# Reading the interface of a minibinder against a PAS domain-containing protein

The target was a PAS domain-containing protein from Desulfosarcina: MHETIEKKILSYEKQYKIIENAIVDVIWVVDVEKMHFTYISPSIEALSGYTADDIRRRPIKKQLAPESYQKAMEYLAEGHRKYKMGRSVKRKAEFELQHRDGSSYWVEVTAKFFKGENGKTQLFGVMRNISRQHAIEMERDELLRRLEASLSNEKILEAENEMLRGLLPICSGCKRIRDKTGKWWPVEEYVSMHSQADFSHTICPPCRKTIYPDMG

The starting design was a 66-residue minibinder: STIKDRTMEALKDNYELFIKGMNRAERREPAKEQVILMVFIYGVTMTDEEIEALADEGMELIASLD

Computed backbone of the complex, before any changes:
């Protein structure tokens, strides 16, 4: 079991030179106790503005946004504990990193613990640039938030409109209904203007007796 | 202790990598961060005072490497 896992790790290490030359993603290895890179692929320069050598010689804390560093430390501590209990630990998470020019960029990190040749615990990882996707998702979330607020306002206005219509100002004499502008309307016109209702005309039995008394 | 010894070993390596080139006033931050890292990865309980004291020992080590 351990031999099979070690063979897979060694296979990845032997293959990383080929992958290093063929892909945009950044491959790296970190010594967990020293918190520095033992390897990072040259593609880091296109992503971060720093050369691989610059990255290895800089503290990792200064390379992440503060909240992302806190998140990374929590994941590192949790993952290290699980790994020492004999679990296979593989984690995928998003982090905000600091570019050389002072701007931020976002990466998705997939990382796995392993034991290096010297017996020390190491972390193998792949970083993928997700800044464009992250920006699109943030814009979508903002638009959704604004739409939800607009729909909530429409529901409030509809409820207020329904409540106002529950008390219709009607003339005691002619039975016309007064609208918001002070104009008076016949009932059938007011209802037609404020609903999907349409009217037809008929005669109720009491009125039929009054108008047509000899019909029975 | 084992955590103290490992912390000092890591500081020696980090001294050569980046601390040696730092302004002396700025060197305490990475020394303290190394202590905090070891506390996190080994799940040890330390008070703030114990963390500061171990960071001070780390600064003594760094000074001896100059």
């Amino acid at each position: 079991m351990h031999e099979t896992i070690e063979k897979k790790i060694l296979s990845y290490e032997k293959q990383y030179k080929i992958i290093e030359n063929a892909i945009v993603d950044v491959i790296w290895v970190v010594d967990v106790e020293k918190m520095h890179f033992t390897y990072i692929s040259p593609s880091i320069e296109a992503l971060s503005g720093y050369t691989a050598d610059d990255i290895r010689r800089r503290p990792i804390k200064k390379q992440l946004a503060p909240e992302s560093y806190q998140k990374a430390m929590e994941y590192l501590a949790e993952g290290h504990r699980k790994y020492k209990m004999g679990r296979s630990v593989k984690r995928k998470a998003e982090f905000e990193l600091q570019h050389r020019d002072g701007s931020s960029y976002w990466v998705e990190v997939t990382a796995k613990f392993f034991k290096g040749e010297n017996g020390k615990t190491q972390l193998f990882g792949v970083m993928r640039n997700i800044s464009r996707q992250h920006a699109i998702e943030m814009e979508r979330d903002e638009l959704l938030r604004r739409l939800e607020a607009s729909l909530s306002n429409e529901k409030i206005l509809e409820a207020e409109n329904e409540m106002l219509r529950g008390l219709l100002p009607i003339c005691s004499g002619c039975k016309r209904i007064r609208d918001k502008t002070g104009k008076w309307w016949p009932v059938e016109e007011y209802v037609s203007m404020h609903s999907q209702a349409d009217f037809s005309h008929t005669i109720c039995p009491p009125c039929r007796k009054t108008i047509y008394p000899d019909m029975g | 202790s084992t955590i103290k010894d490992r912390t000092m070993e890591a500081l020696k390596d980090n001294y050569e990598l980046f601390i040696k080139g730092m302004n002396r006033a700025e060197r305490r931050e990475p020394a303290k961060e190394q202590v905090i890292l070891m506390v996190f990865i080994y799940g040890v309980t330390m008070t703030d005072e114990e963390i500061e004291a171990l960071a001070d020992e780390g600064m003594e080590l760094i000074a001896s490497l100059d």

The target site combined a loop and strand running from Val32 to His36, a basic stretch from Arg56 to Lys62, and a helical face bearing Gln70, Met73, Glu74, Leu76, Ala77 and His80. However believable they seem, all structures and binding effects here were computed rather than measured.

Each design made one replacement in the incumbent, the best design up to that point. The first incumbent, the starting sequence, could not be placed reliably on the target.

## 1. E9F

Replacing Glu9 in the binder's first helix with phenylalanine left the modelled interaction about the same. Neither version had a dependable pose, so no contacts could be compared. The starting design stayed.

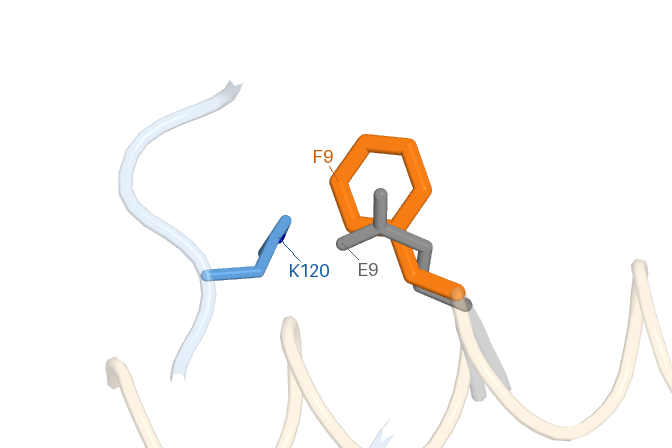
E9F beside target Lys120, with the old side chain gray, the new one orange and target residues blue. Throughout, dashed lines are the polar contacts of just the one model drawn; the discussion ignores those that don't recur across predictions.

## 2. I41L

With I41L, in the second helix, the modelled interaction got stronger. A credible pose emerged in which Leu41 lay against target Val32, Glu33, Leu76 and His80, its backbone hydrogen-bonded to His80. Leucine branches farther from the backbone than isoleucine, which may have suited both the helix and this partly hydrophobic patch. This design became the incumbent.

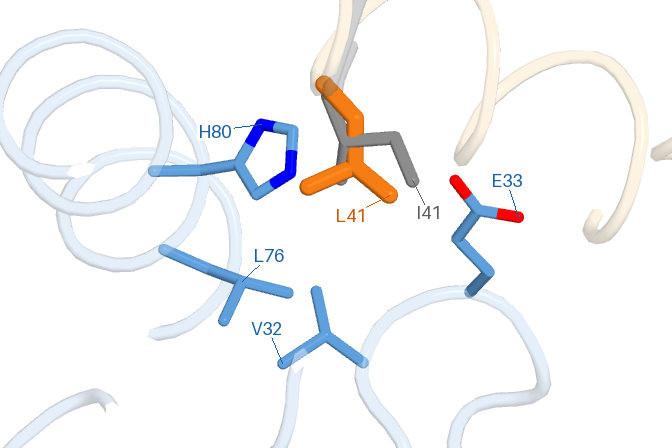
I41L among target Val32, Glu33, Leu76 and His80.

## 3. Y42F

Next door, Y42F made little difference to the modelled interaction. Phenylalanine still met target Glu33 and His80 but lacked tyrosine's hydrogen bond to Glu33 and its contact with Lys84. Binder Leu37 also lost touch with target Glu33. The hydroxyl seemed dispensable, though Tyr42 was retained.

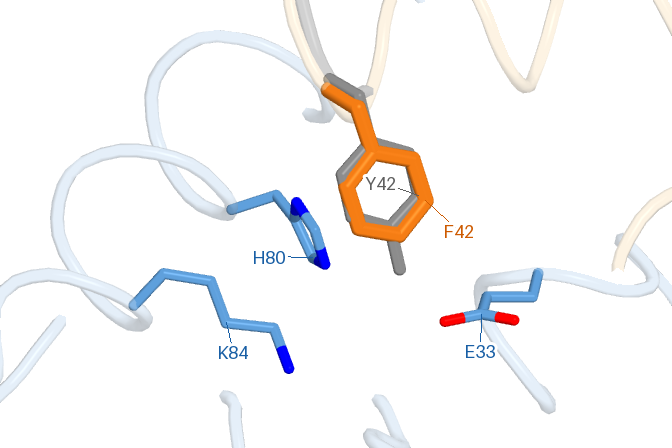
Y42F with target Glu33, His80 and Lys84.

## 4. E33M

E33M, in the binder's second helix, made the modelled interaction far weaker. The binder's own Glu33 had formed a salt bridge with target Lys61. Methionine offered similar reach without the charge, and the pose became uncertain. The replacement was dropped.

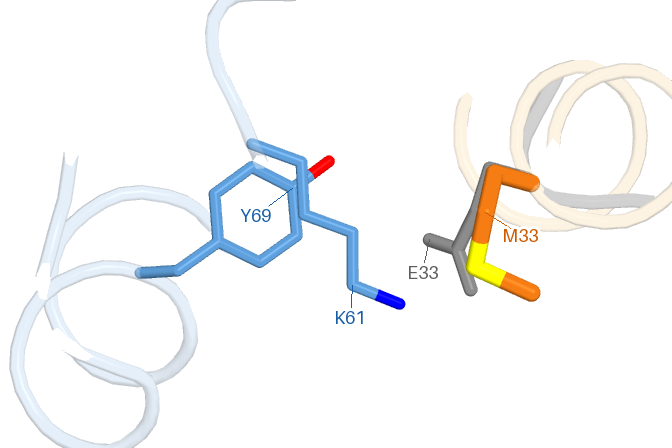
E33M overlaid on the incumbent's pose, with target Lys61 and Tyr69.

## 5. E33Y

The modelled interaction was also much weaker with E33Y, which was set aside. Tyrosine could not reproduce the salt bridge to target Lys61, and no reliable pose remained. Two dissimilar neutral residues faring alike suggested that the negative charge mattered.

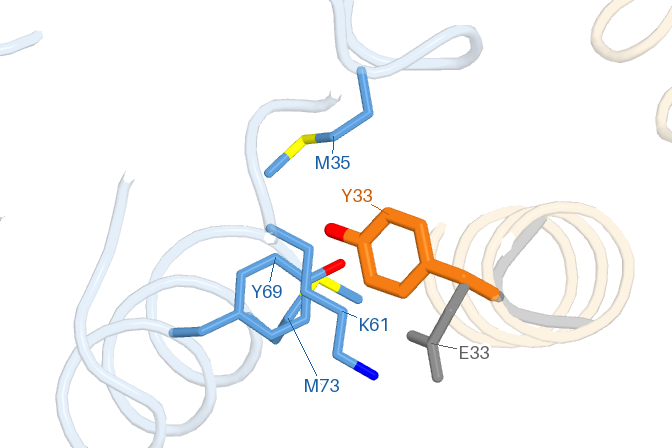
E33Y overlaid on the incumbent's pose, with target Met35, Lys61, Tyr69 and Met73.

## 6. Q34R

Q34R, one position along, sharply weakened the modelled interaction. Binder Gln34 had hydrogen-bonded to the backbone of target Glu33, whereas the arginine variant could not be positioned with confidence. A longer, charged side chain may have fitted poorly so near the target loop. Gln34 stayed.

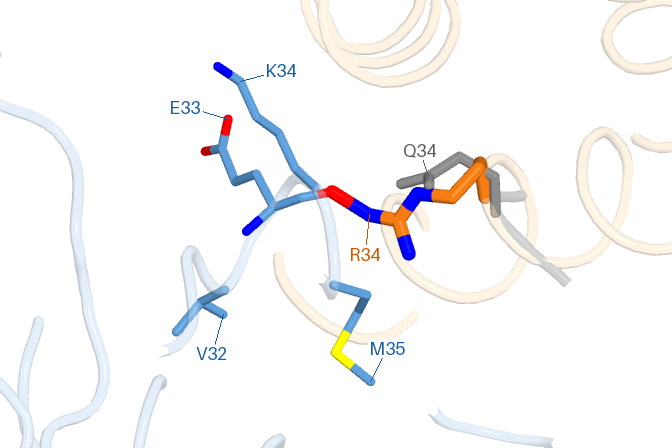
Q34R beside target Val32, Glu33, Lys34 and Met35.

## 7. E33D

Shortening binder Glu33 to aspartate made the modelled interaction far stronger. Asp33 kept both the packing and the salt bridge with target Lys61, while binder Phe18 gained contact with target Arg57. The shorter acid may have let the binder settle better, but its unchanged local contacts did not explain so large a gain. E33D joined I41L in the incumbent.

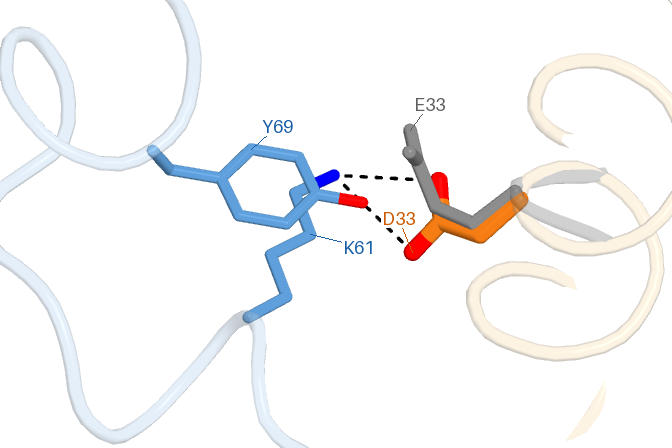
E33D with target Lys61 and Tyr69.

## 8. L41P

A far weaker modelled interaction followed L41P. Leucine had nestled among target Val32, Glu33, Leu76 and His80; with proline, the binder had no trustworthy placement. Proline lacks leucine's reach and the backbone NH that a helix uses, so it probably disturbed both packing and helix. Leu41 remained.

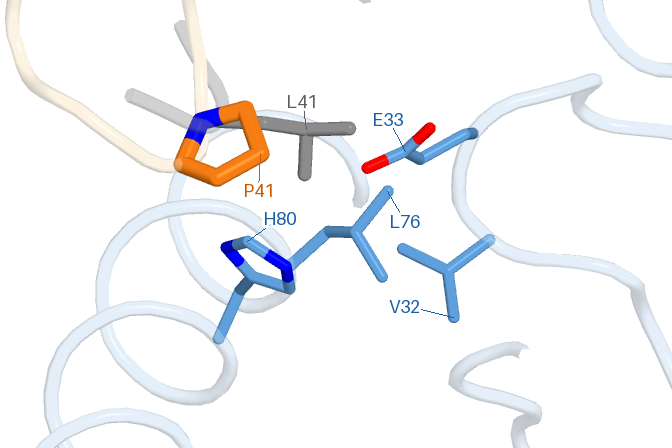
L41P overlaid on the incumbent's pose, with target Val32, Glu33, Leu76 and His80.

## 9. N14G

In the first helix, N14G greatly weakened the modelled interaction and was discarded. Asn14 had hydrogen-bonded to target His36 and to the backbone of target Lys34, while glycine only grazed His36. Losing the amide was the likely cost, perhaps compounded by glycine's flexibility.

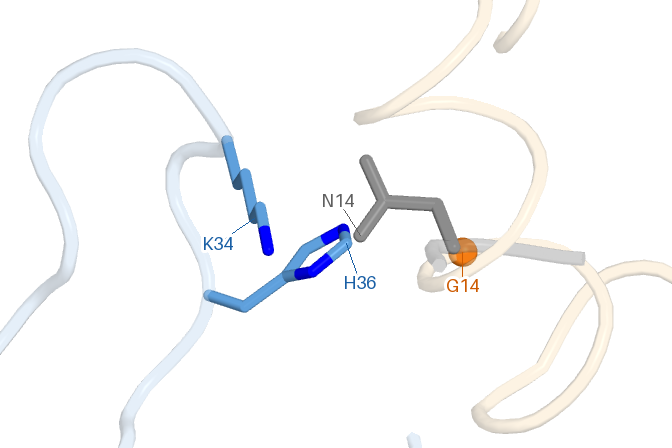
N14G beside target Lys34 and His36.

## 10. N14L

N14L likewise left the modelled interaction much weaker. Leucine is close to asparagine in size, but its side chain cannot hydrogen-bond to target Lys34 or His36, and the pose was unresolved. Filling the space was apparently not enough, and the incumbent stood.

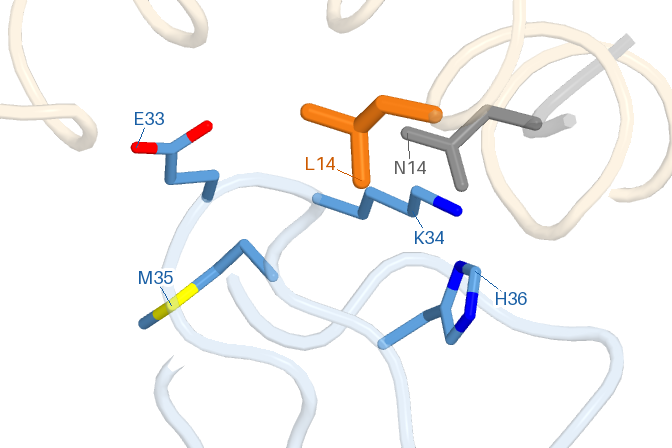
N14L overlaid on the incumbent's pose, with target Glu33, Lys34, Met35 and His36.

## 11. L37H

The modelled interaction grew stronger with L37H, in the second helix. Leucine had rested on target Glu33, Met35 and Met73. Histidine kept contact with both methionines and added hydrogen bonds to the backbone of target Val32 and Glu33. Elsewhere, binder Phe40 reached target Glu74, and binder Leu41 lost its backbone bond to His80. A ring able to both pack and hydrogen-bond plausibly suited this meeting of nonpolar side chains and exposed backbone. L37H was carried forward.

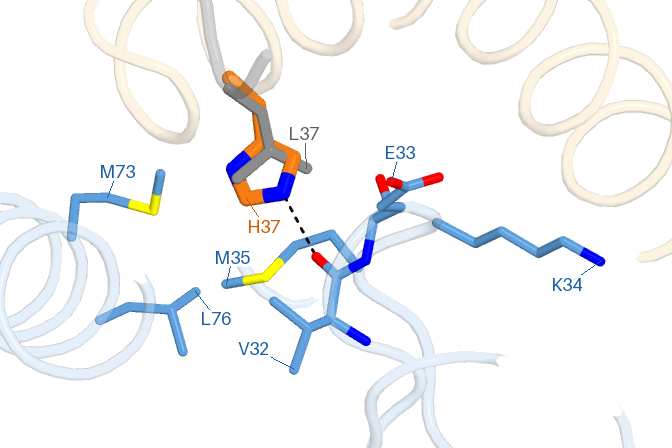
L37H among target Val32, Glu33, Lys34, Met35, Met73 and Leu76.

## 12. E29V

E29V, earlier in the same helix, produced a far weaker modelled interaction and was not kept. Binder Glu29 had formed a salt bridge with target Lys62, and with valine the pose was in doubt. The lost charge pair was a likely cause, though valine is also a poorer helix former.

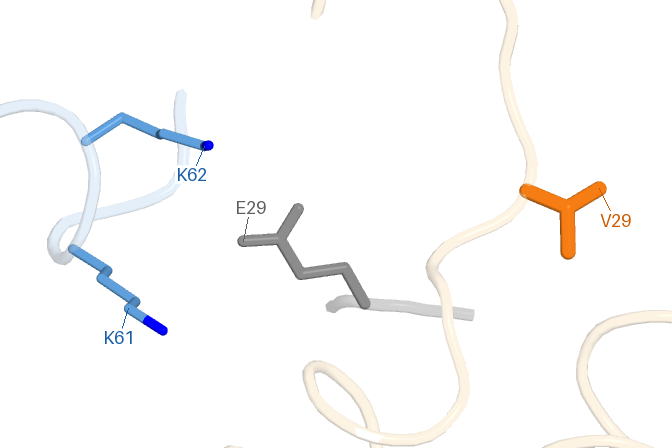
E29V overlaid on the incumbent's pose, with target Lys61 and Lys62.

## 13. N14Y

With N14Y the modelled interaction got weaker. Tyrosine merely brushed target Lys34, Met35 and Pro59, without asparagine's hydrogen bonds. Binder Ala10 parted from target Lys34, and binder Glu29 lost its bridge to Lys62. A new contact from binder Phe18 to target Arg58 and the restored Leu41 backbone bond did not compensate. As with glycine and leucine, the missing amide seemed to matter, and Asn14 stayed.

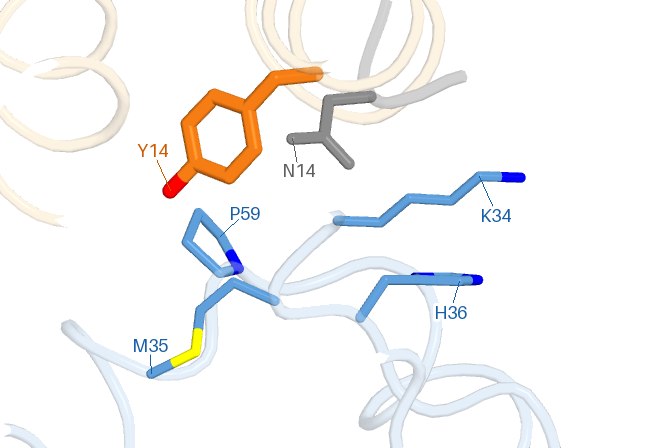
N14Y with target Lys34, Met35, His36 and Pro59.

## 14. R6Y

R6Y, in the first helix, weakened the modelled interaction. Arginine's salt bridge with target Glu33 gave way to a glancing contact. Binder Phe40 lost target Glu74 and Ala77, and binder Leu41 lost target Leu76 while regaining its backbone bond to His80. The charge pair may therefore have helped seat the second helix too. Arg6 was retained.

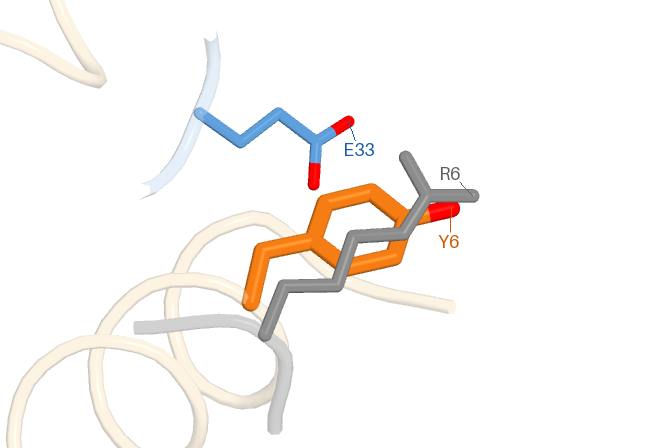
R6Y beside target Glu33.

## 15. P30N

Replacing Pro30 in the binder's second helix with asparagine strengthened the modelled interaction. Proline had made no lasting target contact, and asparagine only skimmed target Pro59. In the binder's loop, however, Phe18 gained target Arg58 and Met22 gained target Pro59, although binder Glu9 lost a salt bridge to target Lys120. Removing proline's constraint may have eased the loop toward the target. P30N entered the incumbent.

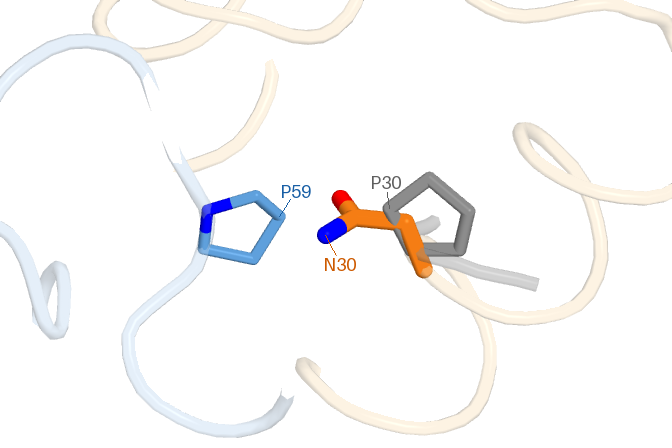
P30N beside target Pro59.

## 16. A10I

The modelled interaction became weaker with A10I, in the first helix. Alanine had touched target Lys34; isoleucine reached target Glu33 as well, and binder His37 renewed a lapsed contact with Met73. Yet binder Asn14 lost its hydrogen bonds to Lys34 and His36, and binder Arg6 came near the like charge of target Lys120. The extra bulk probably displaced its neighbours, and Ala10 stayed.

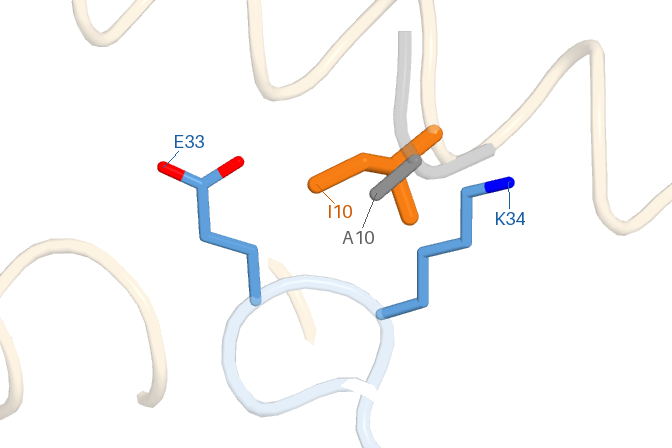
A10I with target Glu33 and Lys34.

## 17. T2S

T2S, in the binder's N-terminal loop, left the modelled interaction essentially unchanged. Neither residue held a consistent target contact. Binder Glu9 recovered its salt bridge with target Lys120 to no evident benefit, and the replacement was not adopted.

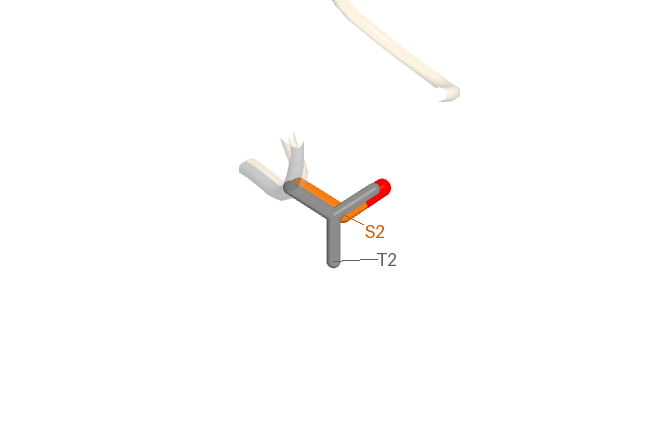
T2S, with no target residue near enough to draw.

## What the target wanted

The best design combined I41L, E33D, L37H and P30N, giving a confident predicted interface and a far stronger modelled interaction than the start.

Its sequence was: STIKDRTMEALKDNYELFIKGMNRAERRENAKDQVIHMVFLYGVTMTDEEIEALADEGMELIASLD

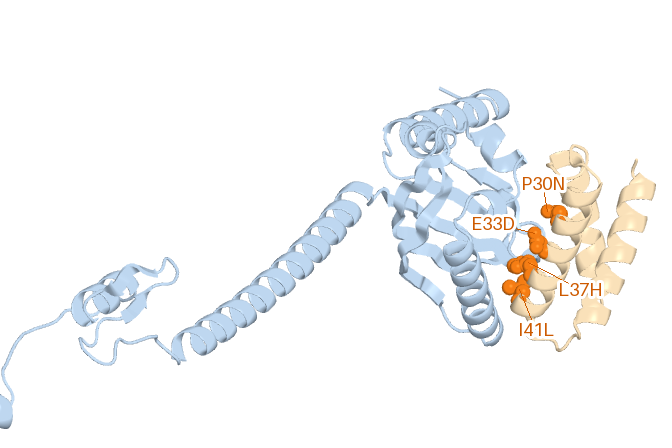
The whole final complex, with the target pale blue, the binder pale orange and side chains differing from the start as orange spheres.

The predictions favored complementary charges: acids at binder positions 29 and 33 facing target Lys62 and Lys61, with aspartate preferred at 33, and Arg6 facing target Glu33. Binder Asp13 also paired with target Lys34 but was never varied.

Along target Val32 to His36, they favored side chains able to hydrogen-bond to the backbone, namely binder Asn14, Gln34 and His37, with a small Ala10 alongside. Against the target helix, leucine was preferred at binder position 41, flanked by Phe40 and either tyrosine or phenylalanine at 42. Asparagine was preferred to proline at binder position 30, with the loop residues Phe18 and Met22 resting on target Arg57 to Pro59.

The predictions argued against neutralizing binder positions 6, 29 or 33, giving up the amide at 14, and placing isoleucine at 10, arginine at 34 or proline at 41.